The target is a guanylate cyclase domain-containing protein, possibly just one domain of it: MIEHVRKIFFGLDIVGFNQTGRTDIACLDMRRGLYDALGRALAAGSLEAESYDLLDRGDGIMAVIDESVELHTVASRVVPALTSAIHEYNHSARPDAQIRLRAALHSGDVFRDDHGYVGRHVSHAFRLLDGPELRGTLAASVAVLALAVSESAWRELEPPTPGGPEFTSILISTKERAARAWVAEFGASPALVG

The starting binder is a nanobody, numbered straight along its sequence: EVQLVESGGGLVQPGGSLRLSCTTSTSISSILQNGWYRQAPGKQRELVASIFSGGKTYYADSMKGRFTISRDNARNTVFLEMNNLTTEDTAVYYCNALLFRGGRRTKHYWGQGTQVTVSS

Predicted starting complex, target first:
Amino acid sequence: MIEHVRKIFFGLDIVGFNQTGRTDIACLDMRRGLYDALGRALAAGSLEAESYDLLDRGDGIMAVIDESVELHTVASRVVPALTSAIHEYNHSARPDAQIRLRAALHSGDVFRDDHGYVGRHVSHAFRLLDGPELRGTLAASVAVLALAVSESAWRELEPPTPGGPEFTSILISTKERAARAWVAEFGASPALVG
Amino acid sequence: EVQLVESGGGLVQPGGSLRLSCTTSTSISSILQNGWYRQAPGKQRELVASIFSGGKTYYADSMKGRFTISRDNARNTVFLEMNNLTTEDTAVYYCNALLFRGGRRTKHYWGQGTQVTVSS
């Protein structure tokens, strides 16, 4: 039986996780820190325990979230809480275990079987996360997190509220076609860093 | 095959206190997070408190200052200390653990629940 459902894809990758010279212990600390921070952020967003699957990626996590959760909740509650939790982790972490995140937010229909999630929207979420524009945005910044929002997810979100992050429209290059996305940075302000 | 066993529920007067315990069949060090959830009759199950592998905690807004989550790694036990209880705290309380099952995918494991009744 193929279950055809709509999901929210919230992907996270640690910048430079596999860089030369990083010890295995530092990598383990970073992974623990990421899971702790994400867990706290999901709780702050009031997501029910069974409303998401966390898929480990070694250097990151793909959270697959039920459509019963509003995209606004992820963008406006989970992402800021995650940013704050990463700042908190970094204050205590060794210099070689500091975390900065690329994040991607996408929504779409997928097939689910006993082995996982299958379909083009899963692939698109990963392509958004790995794209050169998101990598470039964070590389040029002091922010702890850069978020790319797909066009489908953007159309579901309300315009940014006053005091929220500024999103910039960009074209994400893929091998087959360009896709529109919106990017914002989190944790660059002195209040969030302190 | 992870098993969670709650204890410590019961009947208590308003203003009273209870301490819930949850013993796990696996080492606490292998668990990403533990949580206490509750479900009142006719309501959705809601998070009460979580404790994470690094020792950080989270509390739902309505529980802050009254409830404390903690753990004893040596006994593989997670606790919920509940103070200044009111009738609104009447619910079945569930222990929860999040950990990886045989791979890269996480799974939540649940206890059977323990009843807490606050009644004058």
């Amino acid at each position: 039986m193929i279950e055809h459902v709509r999901k929210i894809f919230f992907g996270l990758d640690i910048v430079g996780f596999n860089q030369t010279g990083r010890t295995d212990i530092a990598c383990l600390d970073m992974r623990r820190g990421l899971y702790d921070a994400l867990g706290r952020a999901l709780a702050a967003g009031s997501l029910e325990a069974e409303s998401y699957d966390l898929l480990d990626r070694g250097d990151g996590i793909m959270a697959v979230i039920d459509e019963s959760v509003e995209l606004h909740t992820v963008a406006s509650r989970v992402v800021p809480a995650l940013t704050s939790a990463i700042h908190e982790y970094n204050h205590s972490a060794r210099p070689d275990a500091q975390i900065r995140l690329r994040a991607a937010l996408h929504s779409g229909d997928v097939f689910r079987d006993d082995h996982g999630y299958v379909g083009r929207h899963v692939s698109h979420a990963f392509r958004l996360l790995d794209g050169p524009e998101l990598r470039g945005t964070l590389a040029a910044s002091v922010a702890v997190l850069a978020l790319a929002v797909s066009e489908s997810a953007w159309r579901e979100l309300e315009p940014p509220t006053p005091g929220g992050p500024e999103f910039t429209s960009i074209l994400i290059s893929t091998k087959e076609r360009a896709a529109r996305a919106w990017v914002a940075e989190f944790g660059a302000s002195p209040a969030l860093v302190g | 095959e992870v098993q969670l066993v709650e204890s410590g529920g019961g009947l208590v007067q308003p203003g009273g206190s209870l301490r819930l315990s949850c013993t796990t069949s696996t080492s606490i060090s292998s668990i990403l997070q533990n949580g206490w959830y509750r479900q009142a009759p006719g309501k959705q199950r809601e998070l009460v408190a979580s404790i994470f592998s690094g020792g950080k905690t989270y509390y739902a807004d309505s529980m802050k200052g009254r409830f404390t989550i903690s753990r004893d790694n040596a006994r593989n036990t997670v606790f919920l200390e509940m103070n200044n209880l009111t009738t609104e705290d009447t619910a079945v309380y569930y222990c929860n653990a999040l950990l990886f099952r045989g791979g890269r995918r996480t799974k939540h494991y649940w206890g059977q629940g323990t009843q807490v009744t606050v009644s004058s």

Every structure and binding outcome here is computed, and none is measured.

## Trial 1: R105->Y

For the R105->Y variant, binding to the target probably stays about the same. In CDR3, tyrosine keeps arginine's contact with target L55 and adds one with D53. Binder H108 also reaches target E50, but binder R104 loses its contacts with target D56, including a backbone hydrogen bond. The gains and losses may cancel, and the baseline keeps arginine.

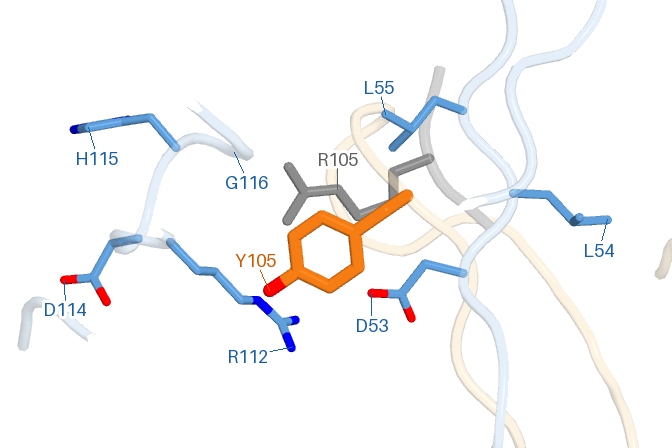
R105->Y beside target D53, L54 and L55, with the old side chain in gray, the new one in orange and target residues in blue. Here and below, any dashes link polar atoms that lie close in one sampled model; the discussion ignores those that don't recur across predictions.

## Trial 2: Y58->I

Y58->I probably impairs binding severely. This CDR2 tyrosine lies against A43 and A44 on a target helix and hydrogen-bonds to the A43 backbone. With isoleucine, no reliable complex emerges. A shorter, branched side chain likely cannot cover the alanines as a flat ring does. Tyrosine stays.

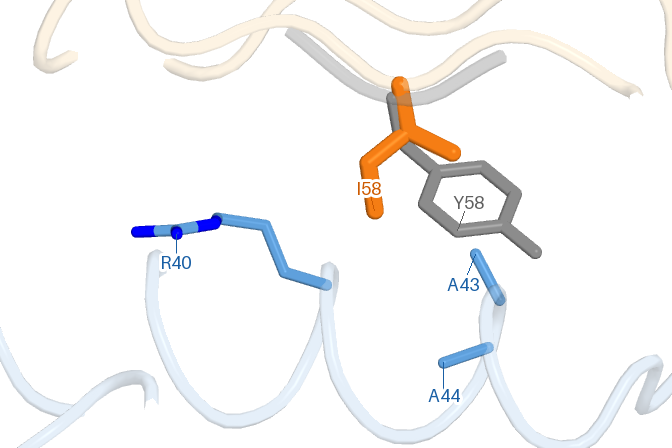
Y58->I near target R40, A43 and A44.

## Trial 3: L32->H

The thing to know about L32->H is that it greatly weakens the predicted interaction. The CDR1 leucine rests against target Y35, and the histidine variant cannot be placed with confidence. A rigid, polar ring may be a poor substitute in this hydrophobic contact, so leucine remains.

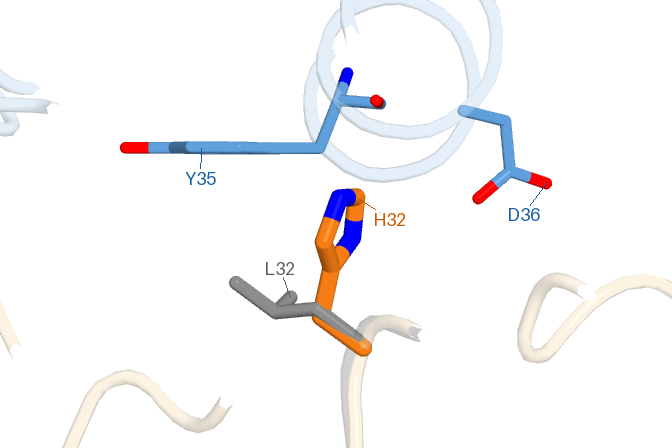
L32->H laid onto the baseline's pose, near target Y35 and D36.

## Trial 4: Y58->F

The predicted verdict on Y58->F is detrimental. Phenylalanine still covers target A43 and A44, but it has no hydroxyl to bond with the A43 backbone. That suggests the ring does much of the work while the hydroxyl adds something of its own. The baseline keeps tyrosine.

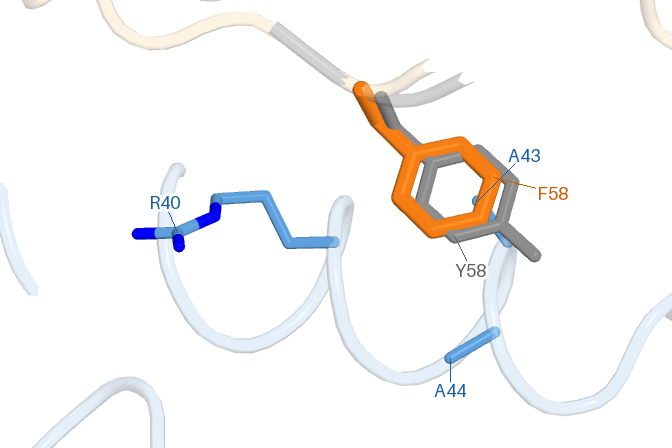
Y58->F beside target R40, A43 and A44.

## Trial 5: L32->G

With L32->G, binding probably deteriorates sharply. Glycine removes the side chain that meets target Y35, and no dependable binding arrangement is found. The missing hydrophobic surface and a floppier CDR1 could both contribute. The change is dropped.

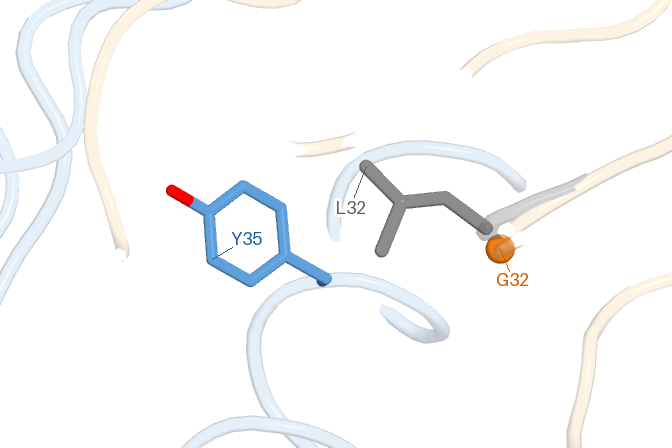
L32->G laid onto the baseline's pose, near target Y35.

## Trial 6: S53->G

S53->G brings a probable improvement in binding. The CDR2 serine hydrogen-bonds to target D36, and glycine makes a bond to the same residue through its backbone. Losing the side chain may let the loop settle more comfortably against the aspartate. Elsewhere, binder H108 gains contact with target E50, while binder R104 loses its packing against target D56. G53 joins the baseline.

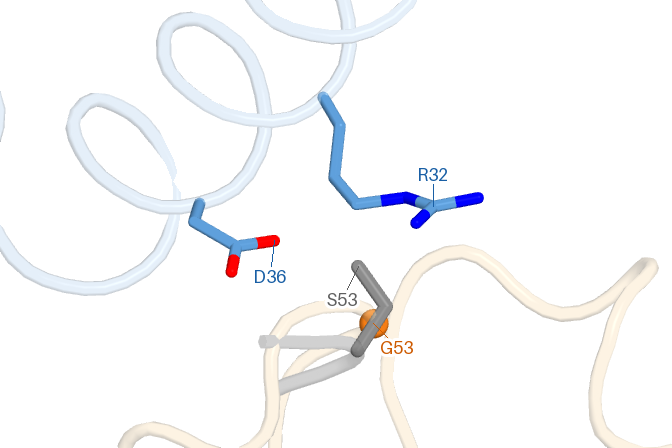
S53->G near target R32 and D36.

## Trial 7: L32->N

L32->N is expected to weaken the interaction greatly. Asparagine is close to leucine in size but polar, and the contact with target Y35 gives way to an uncertain complex. Together with histidine and glycine, this suggests the position needs hydrophobic bulk. Leucine stays.

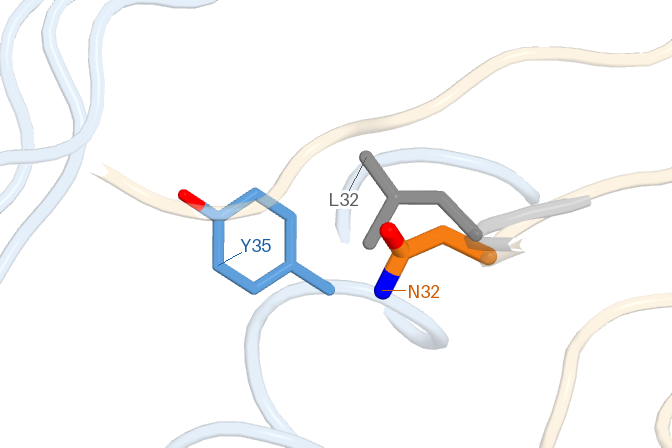
L32->N laid onto the baseline's pose, near target Y35.

## Trial 8: Q33->L

For Q33->L, the computed verdict is strongly detrimental. This CDR1 glutamine only grazes target G39 and Y52, yet the leucine variant has no trustworthy placement. Such light contacts do not explain the loss, though glutamine might help shape the loop. It is retained.

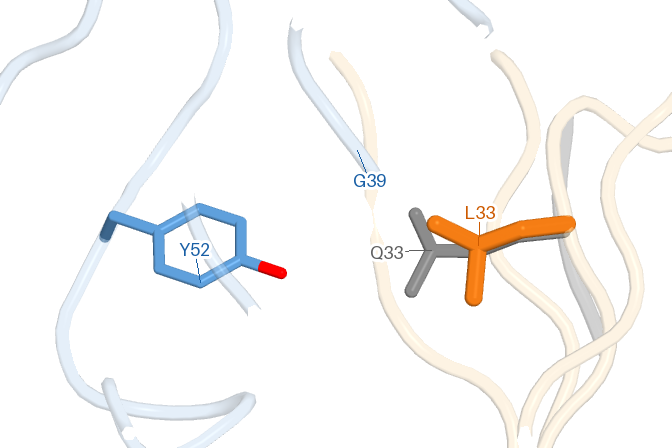
Q33->L near target G39 and Y52.

## Trial 9: T106->N

For the T106->N variant, binding probably falls a long way. In CDR3, threonine pairs backbone to backbone with target strand residue L54, makes another hydrogen bond to that backbone and nestles against the leucine. Asparagine leaves the complex unresolved. It can form hydrogen bonds too, but it lacks threonine's methyl group and preference for strands, which may be what this pairing needs. Threonine stays.

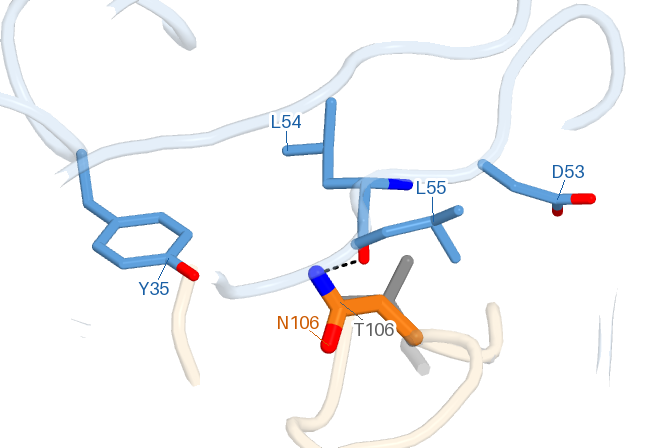
T106->N near target Y35, D53, L54 and L55.

## Trial 10: G53->K

G53->K means a probable large impairment. The baseline's glycine bonds to target D36 through its backbone, while lysine yields no convincing complex. A positive charge might seem suited to an aspartate, but the long side chain may not fit, and target R32 nearby could repel it. Glycine remains.

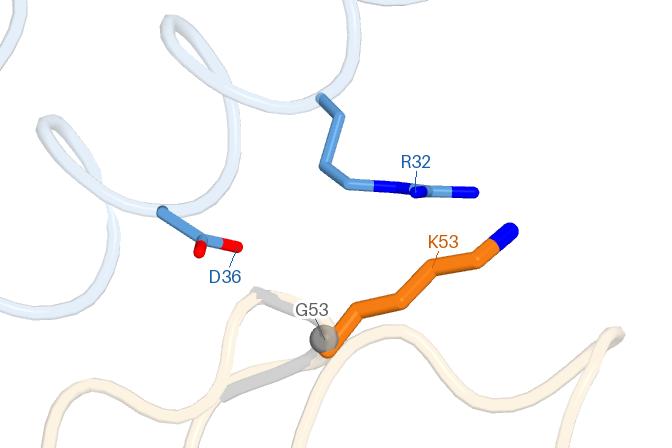
G53->K laid onto the baseline's pose, near target R32 and D36.

## Trial 11: N34->V

The point about N34->V is that it strengthens the predicted interaction. Neither residue makes steady contact with the target from this CDR1 position, so contacts offer no explanation. Valine favors strands and might steady the nanobody beneath its binding loops. V34 is carried forward alongside G53.

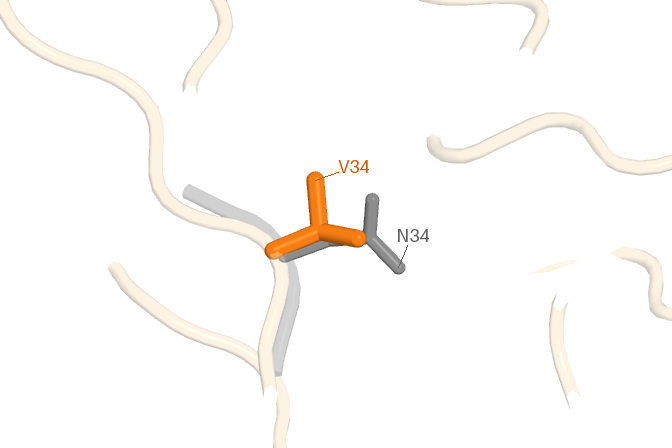
N34->V, with no target residue close enough to draw.

## Trial 12: K56->P

The modelled verdict on K56->P is beneficial. The CDR2 lysine touches target D36 and R40 and forms a salt bridge with E88, but it also holds its positive charge close to that of R40. Proline keeps only the D36 contact. Relief from repulsion, perhaps with a stiffer loop, appears to outweigh the lost salt bridge. The baseline now carries V34, G53 and P56.

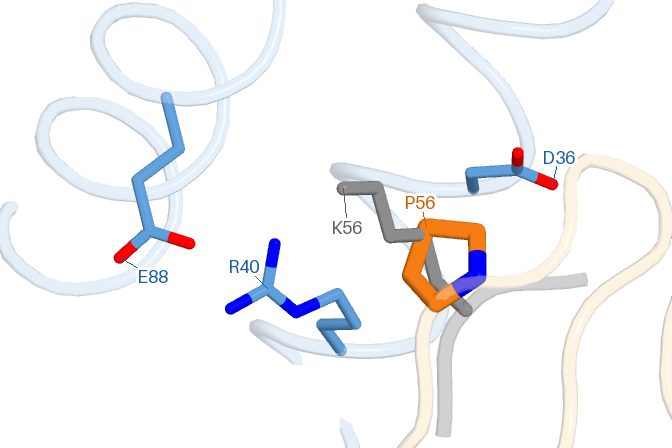
K56->P near target D36, R40 and E88.

## Trial 13: G102->D

With G102->D, binding probably persists much as before. This CDR3 position has no lasting contact with the target as either glycine or aspartate, so the new charge seems to have little to act on. The baseline keeps glycine.

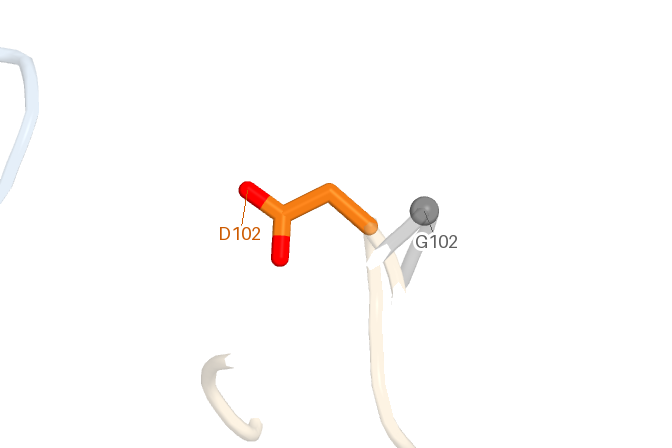
G102->D, with no target residue close enough to draw.

## Trial 14: F52->H

F52->H is a probable major setback for binding. The CDR2 phenylalanine spreads across D36, G39 and R40 on the target helix, where the glycine leaves room for a ring to lie close. The histidine variant cannot be positioned reliably. Its smaller, more polar ring likely covers this patch poorly, and phenylalanine stays.

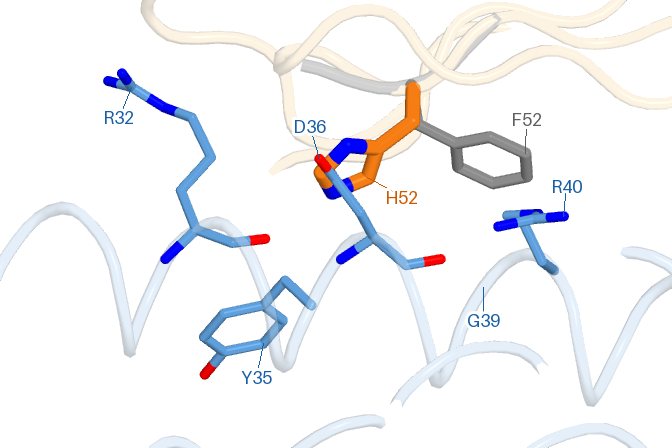
F52->H laid onto the baseline's pose, near target D36, G39 and R40.

## Trial 15: L98->Y

What matters about L98->Y is that it weakens the predicted interaction. The CDR3 leucine just brushes target Y52 and L54, and tyrosine presses against both. However, binder R104 and T106 lose their backbone hydrogen bonds to target D56 and L54, respectively, and binder R105 comes away from target L55. The larger ring seems to pry CDR3 off the target strand, costing more than its packing gains. Leucine is kept.

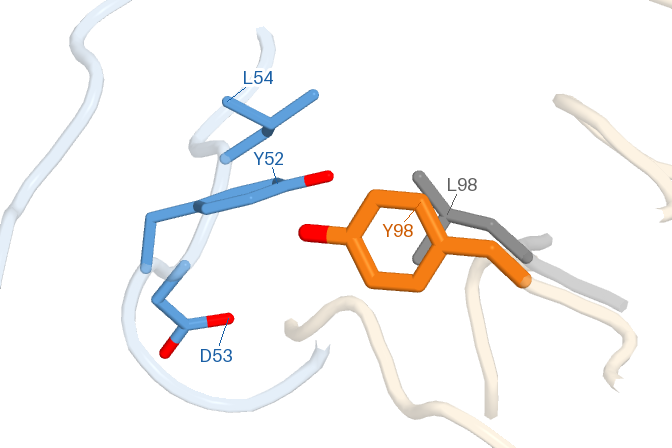
L98->Y beside target Y52, D53 and L54.

## Trial 16: R101->A

R101->A comes out as inconsequential for predicted binding. Neither side chain engages the target consistently from this spot in CDR3, which suggests the arginine is dispensable. Binder R104 gains a salt bridge with target D56, to no clear benefit. The baseline is unchanged.

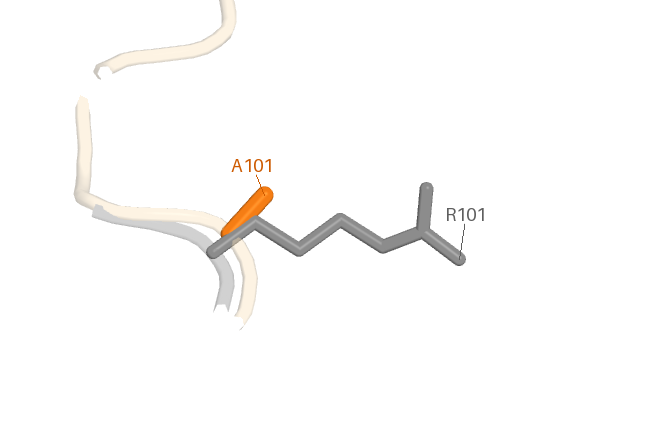
R101->A, with no target residue close enough to draw.

## Trial 17: Y58->V

For the Y58->V variant, binding probably deteriorates steeply. In the current baseline, tyrosine still lies against target A43 and A44, though its hydrogen bond to A43 is no longer seen. Valine touches target R40 instead, and binder G53 loses its backbone bond to target D36. As with isoleucine, a short, branched side chain seems unable to replace the ring, and the disturbance spreads along CDR2. Tyrosine stays.

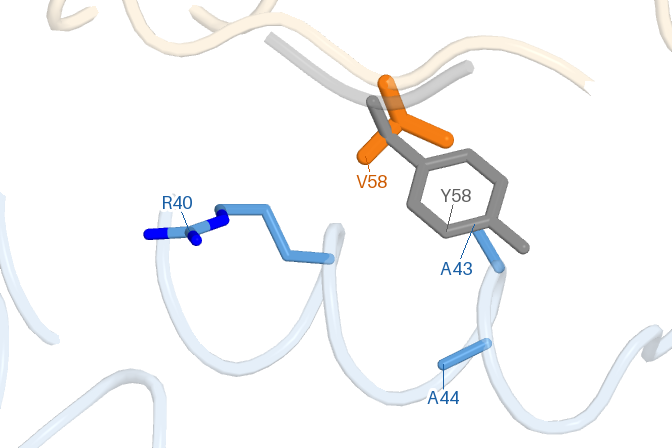
Y58->V near target R40, A43 and A44.

## The resulting design

The best design combines S53->G, N34->V and K56->P. It has a confidently modelled interface and is predicted to bind far better than the starting nanobody.

Its sequence is: EVQLVESGGGLVQPGGSLRLSCTTSTSISSILQVGWYRQAPGKQRELVASIFGGGPTYYADSMKGRFTISRDNARNTVFLEMNNLTTEDTAVYYCNALLFRGGRRTKHYWGQGTQVTVSS

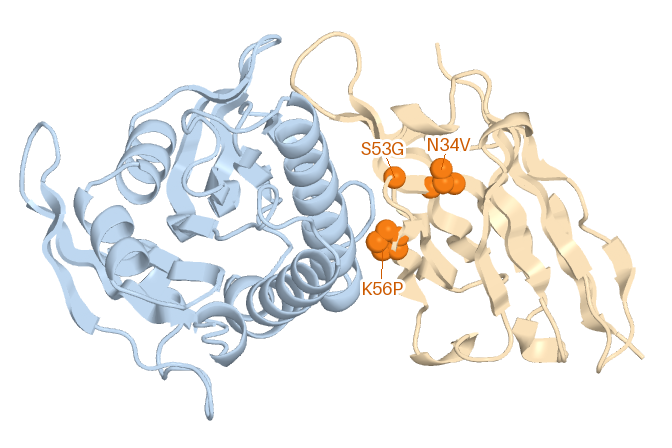
The whole final complex, with the target in pale blue, the binder in pale orange and the side chains that differ from the start as orange spheres.

## What this target wants

Along the target helix from Y35 to A44, the predictions favor hydrophobic and aromatic cover: binder L32 against Y35, F52 across D36, G39 and R40, and Y58 over A43 and A44. They disfavor polar replacements at binder 32 and 52, glycine at 32, and short, branched side chains at 58, where even phenylalanine falls short of tyrosine.

Around target D36, they favor a compact CDR2, with binder G53 and G54 offering backbone hydrogen bonds and proline at 56. Lysine is best avoided at both 53 and 56, close to the target's arginines.

At the target strand, the models favor preserving the backbone pairing of binder T106 with L54 and binder R104 with D56. That means keeping threonine at 106 and avoiding tyrosine's extra bulk at 98. Binder Y37, L47, F100, H108 and W110 also contact the target, but their preferences are untested.

Binder positions with little or no target contact can still matter, since the predictions favor glutamine over leucine at 33 and valine over asparagine at 34. Positions 101, 102 and 105 look more forgiving, at least for the changes tried.